# An antibody at the surface of RelE3

Let's begin with an asparagine. It sits in a helical stretch of our target, the toxin RelE3 from an unclassified *Methanothrix*, and the starting antibody's heavy chain gathers around it. Nearby lie acidic side chains and a patch of tyrosines and prolines.

Here is the target, possibly a single domain of the toxin: MVFTLELSRTAQKALNKLPANAVKRIWAHLEEIKNDPYRPRPLADIVPVEGSDITYRLRIGRLRVEYEVHENNDSIKISKIFRKKRSSDYR

And here is the starting antibody Fv: VH: QVQLQQSDAELVKPGASVKISCKASGYDFTDYAMHWAKQKPEQGLEWIGYINTLKGTAKYNEKFKGKATLTADKSSSTAYMQLNSLTSEDSAVYFCKRSAYFHWGQGTTLTVSS VL: DIQMTQSPASLSVSVGETVTITCRASENAYKWLAWYQQKQGKSPQLLVYAVSSLADGVPSRFSGSGSGTQYSLKINSLQSEDFGSYYCQHKDGRLLTFGGGTRLEIK

Predicted structure:
């Protein structure tokens, strides 16, 4: 089953602030999760978000994409996109 | 509070059918699939299947195809499981469970006795 | 369909001991492995999800681990309230598979 994707307003704004190459990488992986939102892939790990039955985090290097899998609607809602900070970013 | 309230215990004769209910409250019923599981006395849990509570479509463990029929009533926020052609092997506690992890009904005991 | 083989089937131990229960999957289960505790006459209660994440209110003496096809639930310093049955569960999208269970009894 192929899921439909939609972006929240917050996720769209975050995506618009990212460099073009990061956006391209994110979209490539999003096309993969449309086919199977649960299975990790090379260079793209997937973990459940604590406390939620339906929220997952896709990990692409330092990029993080949180999404909700609405199984009853066959849809995936991209809720957040952010970059994980390094310890060097806290100077 | 998420609650899943199942119907009362049933005592039935072999060959009959029974319909067990699972009434949901504390969330939007159509947002989550409803799963069902069987537990025979002093035995483990078996997954029966799930019902898509929005679309009304079900999927079954192959072992339970033809035995169990899953339905849902959106207006009453209630999922149902019908078990047909009952035998003593169907005597068990049956649970409804909301996907994915957290919420279970209290169980409904079915006793099939001649 | 993935098969889950849980061991041991039963275990008799004393309060204060450390117990490890294992669940072996017929194929890679990834992060979609949970553990439940069930007291007699009650519904299962979630202990661990996503292999190692403790559910709210679960004591830190419980821990989950594993990867690939091998997963474990460890209970350090058993308490009297820990006796009961334990089940692993795999989730493959909307499909669920339970392990056969482990009955943990007081010695």
């Amino acid at each position: 089953m192929v899921f439909t994707l939609e972006l929240s307003r917050t996720a769209q704004k975050a995506l618009n602030k990212l460099p073009a190459n990061a956006v391209k990488r994110i979209w490539a992986h999003l096309e993969e999760i449309k086919n199977d939102p649960y299975r990790p892939r090379p260079l793209a790990d997937i973990v459940p978000v604590e406390g939620s039955d339906i929220t997952y985090r896709l990990r692409i290097g330092r990029l993080r994409v949180e999404y909700e899998v609405h199984e009853n609607n066959d849809s995936i809602k991209i809720s957040k996109i952010f970059r994980k900070k390094r310890s060097s970013d806290y100077r | 509070q998420v609650q899943l309230q199942q119907s009362d215990a049933e005592l039935v004769k072999p060959g009959a059918s029974v319909k067990i209910s699972c009434k949901a409250s504390g969330y939007d019923f159509t947002d989550y699939a409803m799963h069902w599981a069987k537990q025979k006395p002093e035995q483990g849990l078996e997954w029966i299947g799930y019902i898509n509570t929005l679309k009304g479509t079900a999927k079954y463990n192959e072992k339970f195809k033809g035995k169990a029929t899953l339905t849902a009533d959106k207006s009453s926020s209630t999922a149902y499981m019908q078990l047909n052609s009952l035998t003593s092997e169907d005597s068990a506690v049956y649970f409804c469970k909301r996907s994915a992890y957290f919420h279970w009904g209290q169980g409904t005991t079915l006793t099939v006795s001649s | 369909d993935i098969q889950m083989t849980q061991s041991p089937a039963s275990l008799s131990v004393s309060v204060g001991e450390t117990v490890t229960i294992t669940c072996r999957a017929s194929e890679n289960a990834y992060k979609w492995l949970a553990w439940y505790q069930q007291k007699q006459g009650k519904s299962p209660q979630l202990l661990v999800y996503a292999v190692s994440s403790l559910a709210d209110g679960v004591p830190s003496r419980f821990s989950g681990s594993g990867s690939g096809t091998q997963y474990s639930l460890k209970i350090n310093s058993l308490q009297s309230e820990d006796f009961g049955s334990y089940y692993c569960q795999h989730k493959d999208g909307r499909l669920l598979t339970f392990g056969g269970g482990t009955r943990l009894e007081i010695k």

Numbering runs sequentially along each chain, with no antibody numbering scheme. All the structures and binding outcomes here are computed, and none is measured.

Our asparagine is Asn72. Antibody residues carry the label heavy-chain or light-chain, and the residues they contact are always the toxin's. Each trial is compared with the baseline, the best design so far, which stays in place unless a variant beats it.

## The charged contacts and the light-chain face

The first trial is light-chain Tyr30→Val, in CDR-L1, and it ranks worse. The tyrosine hydrogen-bonds to Arg39 and rests against both Arg39 and Pro40, whereas the valine cannot be placed with confidence. Presumably it misses the ring's reach and breadth.

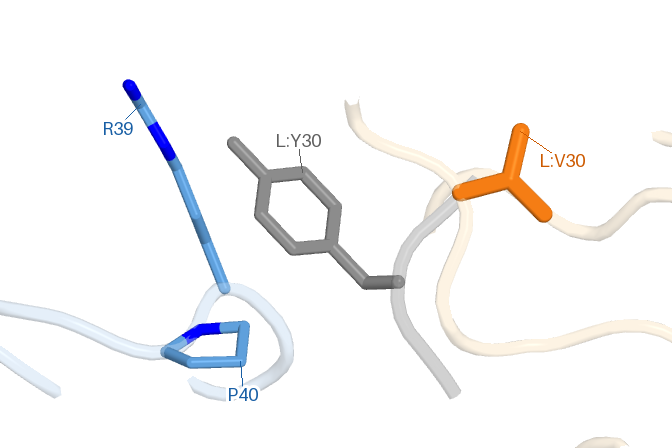
Light-chain Tyr30→Val, overlaid on the earlier pose beside Arg39 and Pro40, with the old side chain gray, the new one orange and the target blue. Each close-up shows one of several predicted models, with close polar atoms joined by dashes; the text follows the consensus of the predictions, so the two can differ.

Now take heavy-chain Arg98→Trp, in CDR-H3. It comes out behind in the prediction. Arginine forms a salt bridge with Asp53, while tryptophan finds no lasting contact. Light-chain Trp32 picks up Pro40, but light-chain Lys91 loses its bridge to Glu71. Bulk seems a poor substitute for charge here.

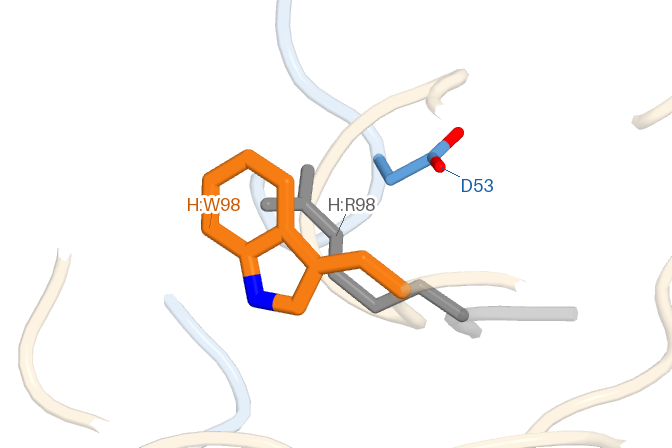
Heavy-chain Arg98→Trp with the toxin's Asp53.

Light-chain Lys91→Met, in CDR-L3, underperforms badly in silico. The lysine pairs with Glu71, and with methionine there is no reliable pose. The two side chains are similar in size, so the missing positive charge is the likely cause.

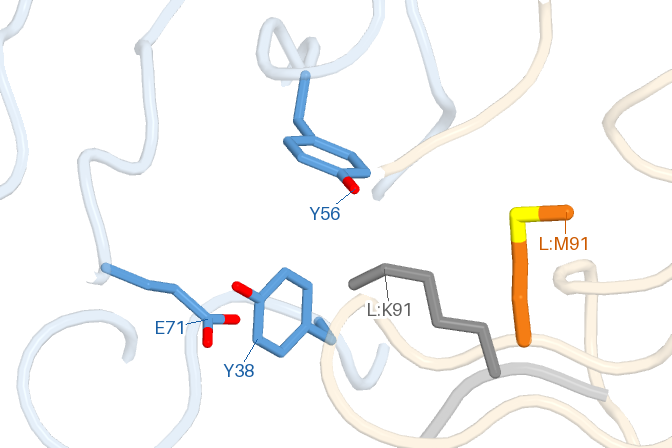
Light-chain Lys91→Met among Tyr38, Tyr56 and Glu71.

Next we combine light-chain Trp32→Asn, in CDR-L1, with light-chain Ser53→Tyr, in CDR-L2. The pair ranks better, and both replacements enter the baseline. Tryptophan hydrogen-bonds to the Tyr38 backbone and lies against Tyr38, Ile46, Pro48 and Tyr56; asparagine only grazes Tyr38 and Arg39. Light-chain Tyr30 also slips off Pro40. But where serine had no steady partner, the new tyrosine covers Pro48 and Glu50 and hydrogen-bonds to the Pro48 backbone. That may outweigh the losses, though we cannot separate the two effects.

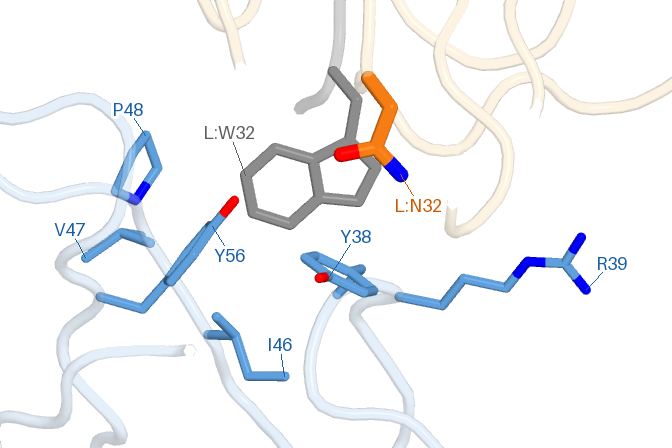
Light-chain Trp32→Asn with Tyr38, Arg39, Ile46, Pro48 and Tyr56.

With light-chain Gly93→Ser, in CDR-L3, the prediction hardly moves, and we keep glycine. Either residue merely brushes Tyr38 and Glu71, although light-chain Tyr30 regains Pro40 in the variant. There appears to be room for a small side chain, with little reward.

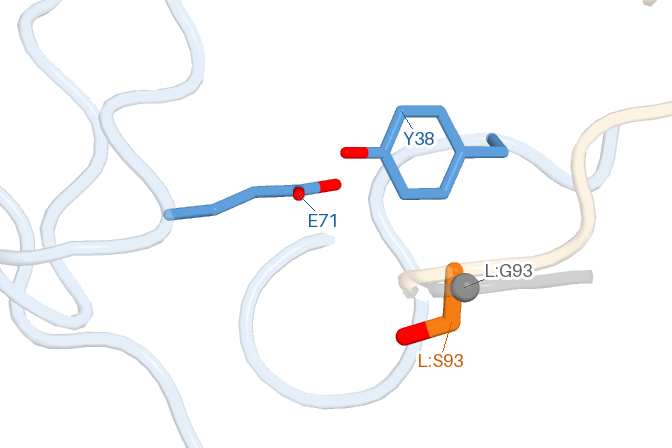
Light-chain Gly93→Ser near Tyr38 and Glu71.

For heavy-chain Tyr101→Phe, in CDR-H3, together with light-chain Arg94→Lys, in CDR-L3, the predicted effect is negative. Tyrosine leans on Asp53, while phenylalanine reaches it through a backbone hydrogen bond. Lysine does what arginine did, lying against Glu71, hydrogen-bonding to its backbone and pairing with Asp74. These contacts offer no clear explanation for the drop.

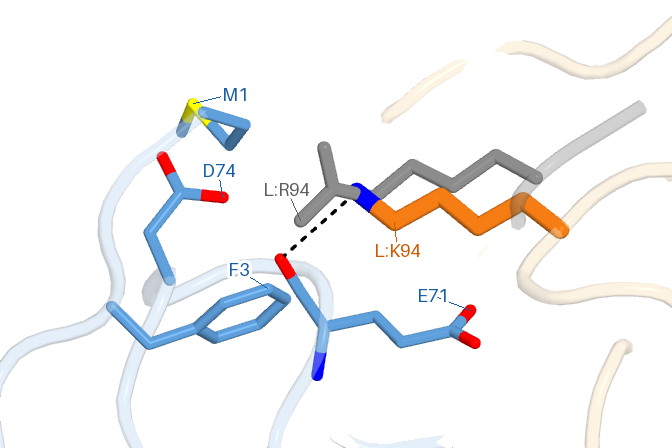
Light-chain Arg94→Lys with Glu71 and Asp74.

## The Gly51 loop and the Asn72 helix

Heavy-chain Ser99→Glu, in CDR-H3, comes with light-chain Tyr49→Trp, in the framework, and the variant ranks worse. Like serine, glutamate scarcely touches Asp53 and Glu71, but it brings a negative charge near both. Tryptophan trades the tyrosine's hydrogen bond to the Gly51 backbone for packing along Pro48, Val49 and Glu50. Light-chain Arg94 gains a hydrogen bond to Asn72, yet the backbones of heavy-chain Tyr32 and Ala33 lose theirs, and light-chain Lys91 parts from Glu71. Either replacement could be responsible.

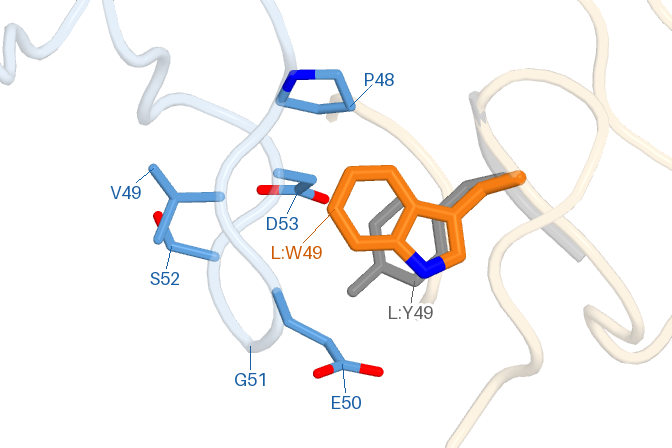
Light-chain Tyr49→Trp beside the stretch from Pro48 to Asp53.

Heavy-chain Asn52→Lys, in CDR-H2, plus light-chain Tyr49→His is predicted to destabilize the complex severely. The asparagine nestles against Asn72 and hydrogen-bonds to its backbone, as the tyrosine does to the backbone of Gly51. Neither new residue has a dependable pose. Backbone partners demand precise distances, so lysine may be too long, histidine too short, or both.

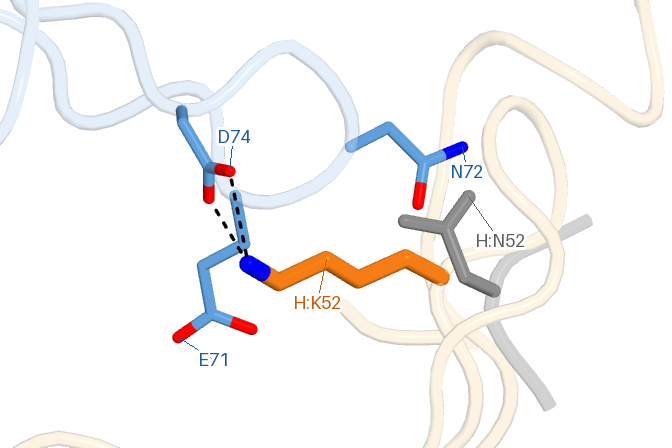
Heavy-chain Asn52→Lys with Glu71, Asn72 and Asp74.

Now consider heavy-chain Tyr32→Met, in CDR-H1, and heavy-chain Thr53→Met, in CDR-H2. Together they come out far behind in the prediction. The tyrosine sits against Ile54 while its backbone hydrogen-bonds to Asn72, and the threonine also hydrogen-bonds to Asn72. The methionines' positions are uncertain. Losing the ring, the threonine hydroxyl or both could plausibly unsettle this region.

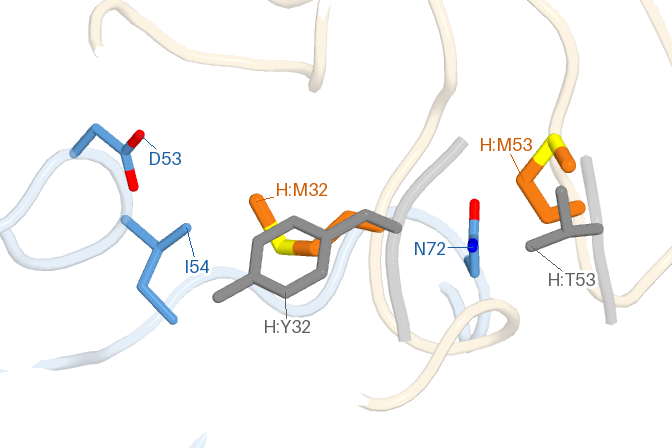
Heavy-chain Tyr32→Met and Thr53→Met with Asp53, Ile54 and Asn72.

## Around Tyr38 and Asp53

Light-chain Asn32→Ser with light-chain Gly93→Thr ranks level with the baseline, so neither is kept. Serine gives up the asparagine's faint touch on Tyr38 and Arg39. Threonine settles against Tyr38, which glycine only skimmed, and light-chain Tyr30 adds contact with Tyr38 and Pro40. Notice that extra contacts need not improve a prediction.

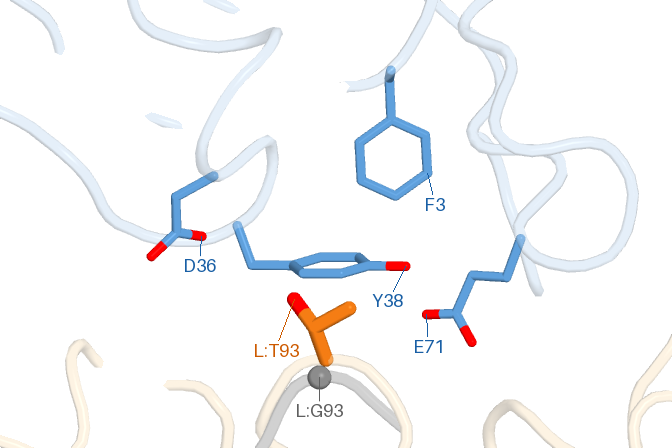
Light-chain Gly93→Thr with Phe3, Asp36, Tyr38 and Glu71.

Then come heavy-chain Leu54→Asn, in CDR-H2, and heavy-chain Phe102→Arg, in CDR-H3. The predicted effect is neutral, and the baseline stands. Asparagine keeps the leucine's contact with Asn72 and adds a hydrogen bond to Asn73. Arginine keeps the phenylalanine's contact with Asp53 and adds a salt bridge. Perhaps these bonds only repay the cost of drawing polar groups out of water.

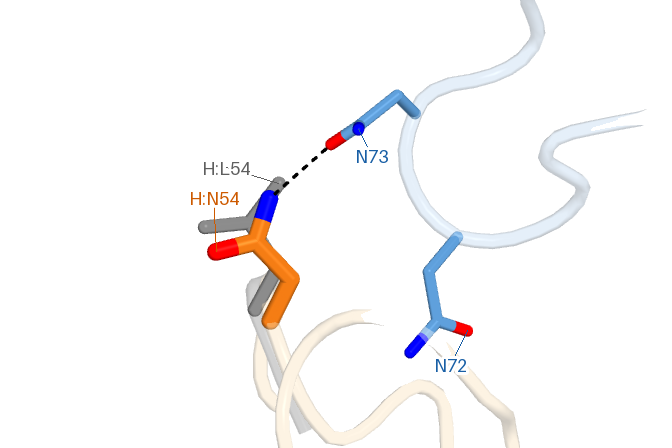
Heavy-chain Leu54→Asn beside Asn72 and Asn73.

Heavy-chain Leu54→Ile paired with light-chain Tyr30→Arg ranks far worse. Leucine rests on Asn72 and tyrosine on Arg39, and we have no trustworthy pose for their successors. Arginine would face another positive charge, and it removes the ring, as valine did. That makes it a reasonable suspect, although isoleucine's different branching may also matter.

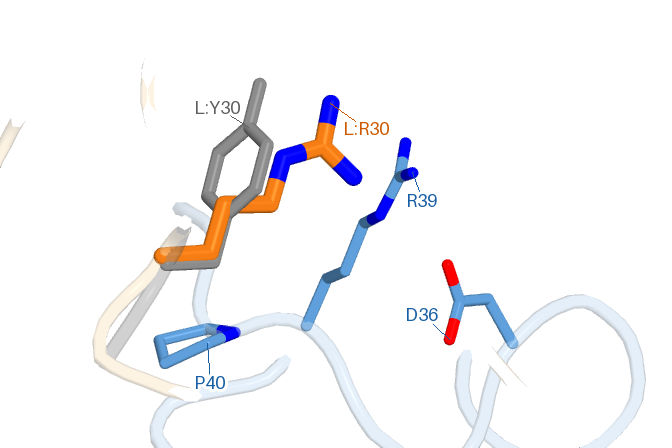
Light-chain Tyr30→Arg, overlaid on the earlier pose near Asp36, Arg39 and Pro40.

What about heavy-chain Ser99→Lys on its own? It underperforms in silico. Where serine hardly met Asp53 or Glu71, lysine presses against Asp53 and forms a salt bridge. But heavy-chain Ala100 loses Asp53, heavy-chain Ala33 loses its backbone bond to Asn72, and light-chain Tyr53 stops packing against Pro48. Both charges have now appeared here in variants that rank worse, which suggests a problem of size.

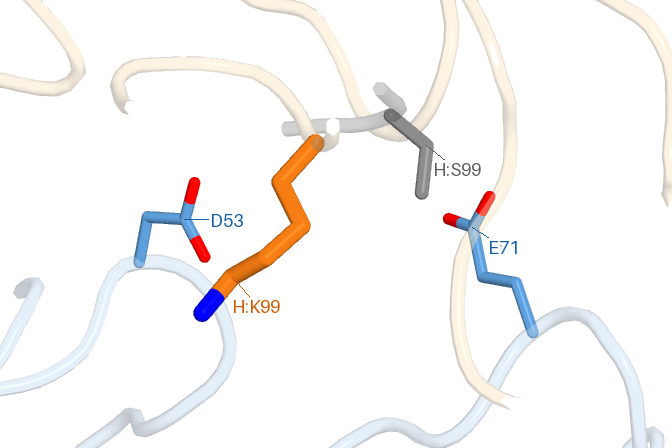
Heavy-chain Ser99→Lys with Asp53 and Glu71.

## Glu71 and the Pro48 patch

For light-chain Tyr49→Ala with light-chain Arg94→Asn, the predicted effect is strongly negative. Tyrosine reaches the Gly51 backbone, and arginine spans Glu71 and Asp74. The shorter residues cannot be located reliably. Alanine has no hydroxyl and asparagine no charge, so the variant probably gives up anchors in separate places.

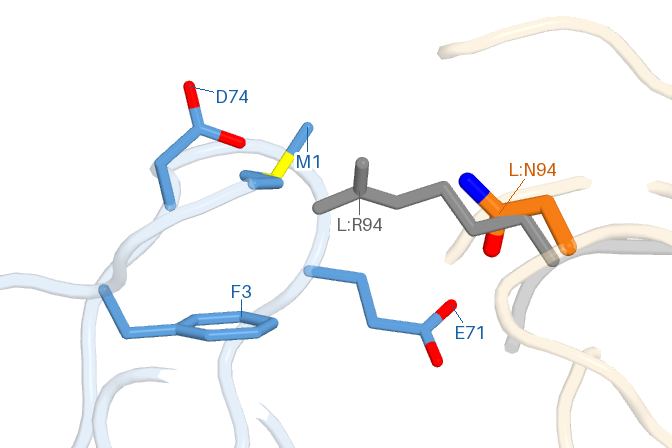
Light-chain Arg94→Asn with Met1, Phe3, Glu71 and Asp74.

Heavy-chain Ser99→Phe and heavy-chain Phe102→Gly together come out behind in the prediction. The new ring, like the serine, makes only glancing contact, now with Asp53 and Ile54, and glycine abandons the old ring's hold on Asp53. Light-chain Tyr30 regains Pro40, light-chain Lys91 swaps its Glu71 bridge for a hydrogen bond to Tyr56, and heavy-chain Ala33 again loses Asn72. This fits crowding at heavy-chain position 99, though the glycine may share the blame.

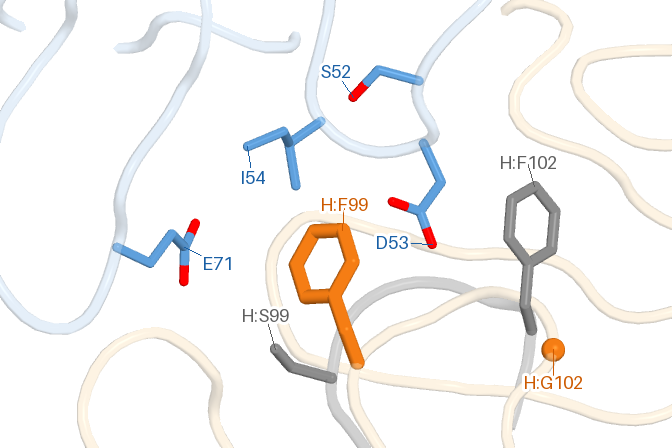
Heavy-chain Ser99→Phe and Phe102→Gly with Ser52, Asp53, Ile54 and Glu71.

Light-chain Arg94→Val, made alone, is predicted to destabilize the complex. Valine still lies against Glu71, but the hydrogen bond to its backbone and the salt bridge with Asp74 disappear. Those polar contacts seem to matter. Since lysine kept them in a variant that also ranked worse, arginine's broad, flat tip may matter too.

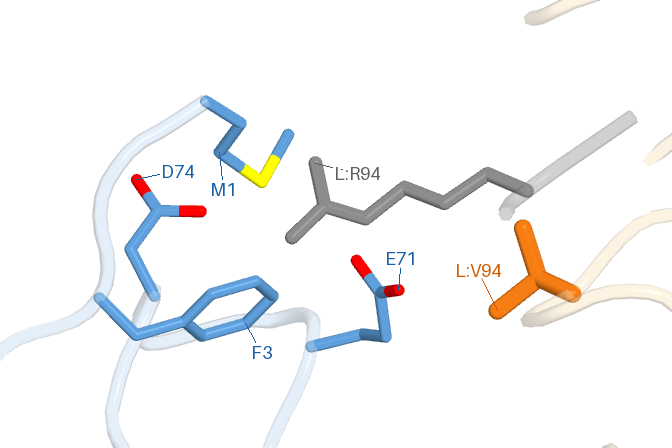
Light-chain Arg94→Val near Glu71 and Asp74.

Now we pair light-chain Tyr53→Met with light-chain Lys91→Arg. The variant outperforms the baseline in silico, and both replacements carry forward. Methionine still covers Pro48 and Glu50, without the tyrosine's hydrogen bond. Arginine preserves the Glu71 salt bridge and also lies against Tyr38. Heavy-chain Phe102 spreads onto Gly51 and Ser52, while heavy-chain Tyr32 and Ala33 lose their backbone bonds to Asn72. Keeping the charge while adding packing is a plausible explanation, but neither replacement is tested alone.

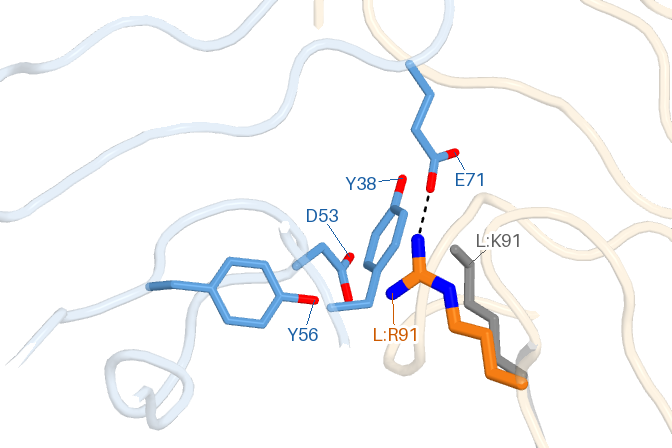
Light-chain Lys91→Arg among Tyr38, Asp53, Tyr56 and Glu71.

Light-chain Ala50→Phe, in CDR-L2, comes out ahead in the prediction and joins the baseline. Alanine reaches only Pro48, whereas phenylalanine extends across Pro40, Val47 and Pro48. This replacement stands alone, so it earns the credit, most likely for covering a nonpolar patch with a nonpolar ring.

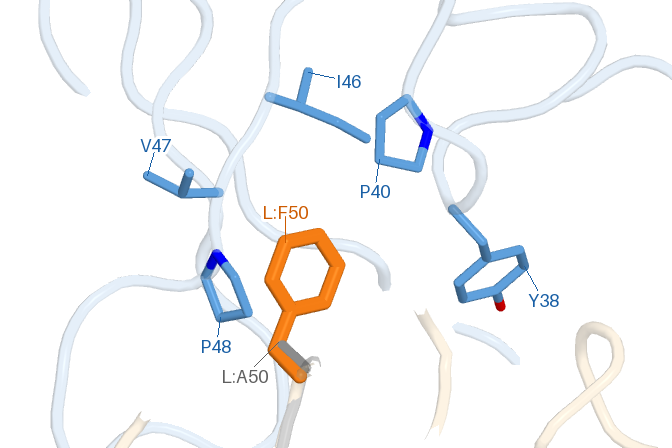
Light-chain Ala50→Phe with Tyr38, Pro40, Ile46, Val47 and Pro48.

## The whole interface

That variant is our best overall. It ranks far better than the start, with a confidently predicted interface. It carries light-chain Asn32, Phe50, Met53 and Arg91, and its heavy chain is unchanged.

Here is its sequence: VH: QVQLQQSDAELVKPGASVKISCKASGYDFTDYAMHWAKQKPEQGLEWIGYINTLKGTAKYNEKFKGKATLTADKSSSTAYMQLNSLTSEDSAVYFCKRSAYFHWGQGTTLTVSS VL: DIQMTQSPASLSVSVGETVTITCRASENAYKNLAWYQQKQGKSPQLLVYFVSMLADGVPSRFSGSGSGTQYSLKINSLQSEDFGSYYCQHRDGRLLTFGGGTRLEIK

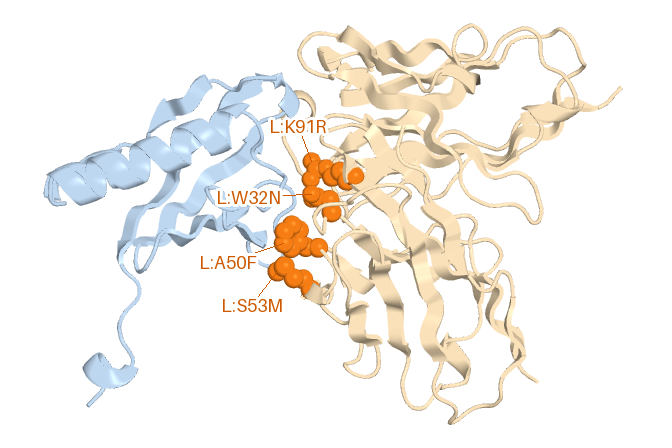
The final complex, with the target pale blue, the antibody pale orange and the side chains that differ from the start as orange spheres.

So what does this target want? At its acidic residues, the predictions favor well-placed positive charges: heavy-chain Arg98 at Asp53, light-chain Arg91 at Glu71, and light-chain Arg94 across Glu71 and Asp74. Heavy-chain Lys55 at Asp74 and light-chain Asp92 at Arg39 add further salt bridges, though neither position is tested.

On the proline-rich patch, they favor broad or nonpolar side chains, with light-chain Phe50 across Pro40, Val47 and Pro48, light-chain Met53 on Pro48 and Glu50, and light-chain Tyr30 against Arg39. Light-chain position 32 can be small and polar, its asparagine ending up hydrogen-bonded to the Tyr38 backbone.

Around Asn72, they favor keeping the compact polar heavy-chain Asn52 and Thr53, with heavy-chain Tyr32 on neighboring Ile54. The same goes for light-chain Tyr49 at Gly51 and heavy-chain Tyr101 and Phe102 along Asp53, although all this evidence comes from paired replacements.

The predictions argue against neutralizing the tested salt bridges, removing the ring of light-chain Tyr30, or enlarging heavy-chain Ser99, which hydrogen-bonds to Glu71 in the final model. Here they favor a new contact only when the rest of the interface can accommodate it.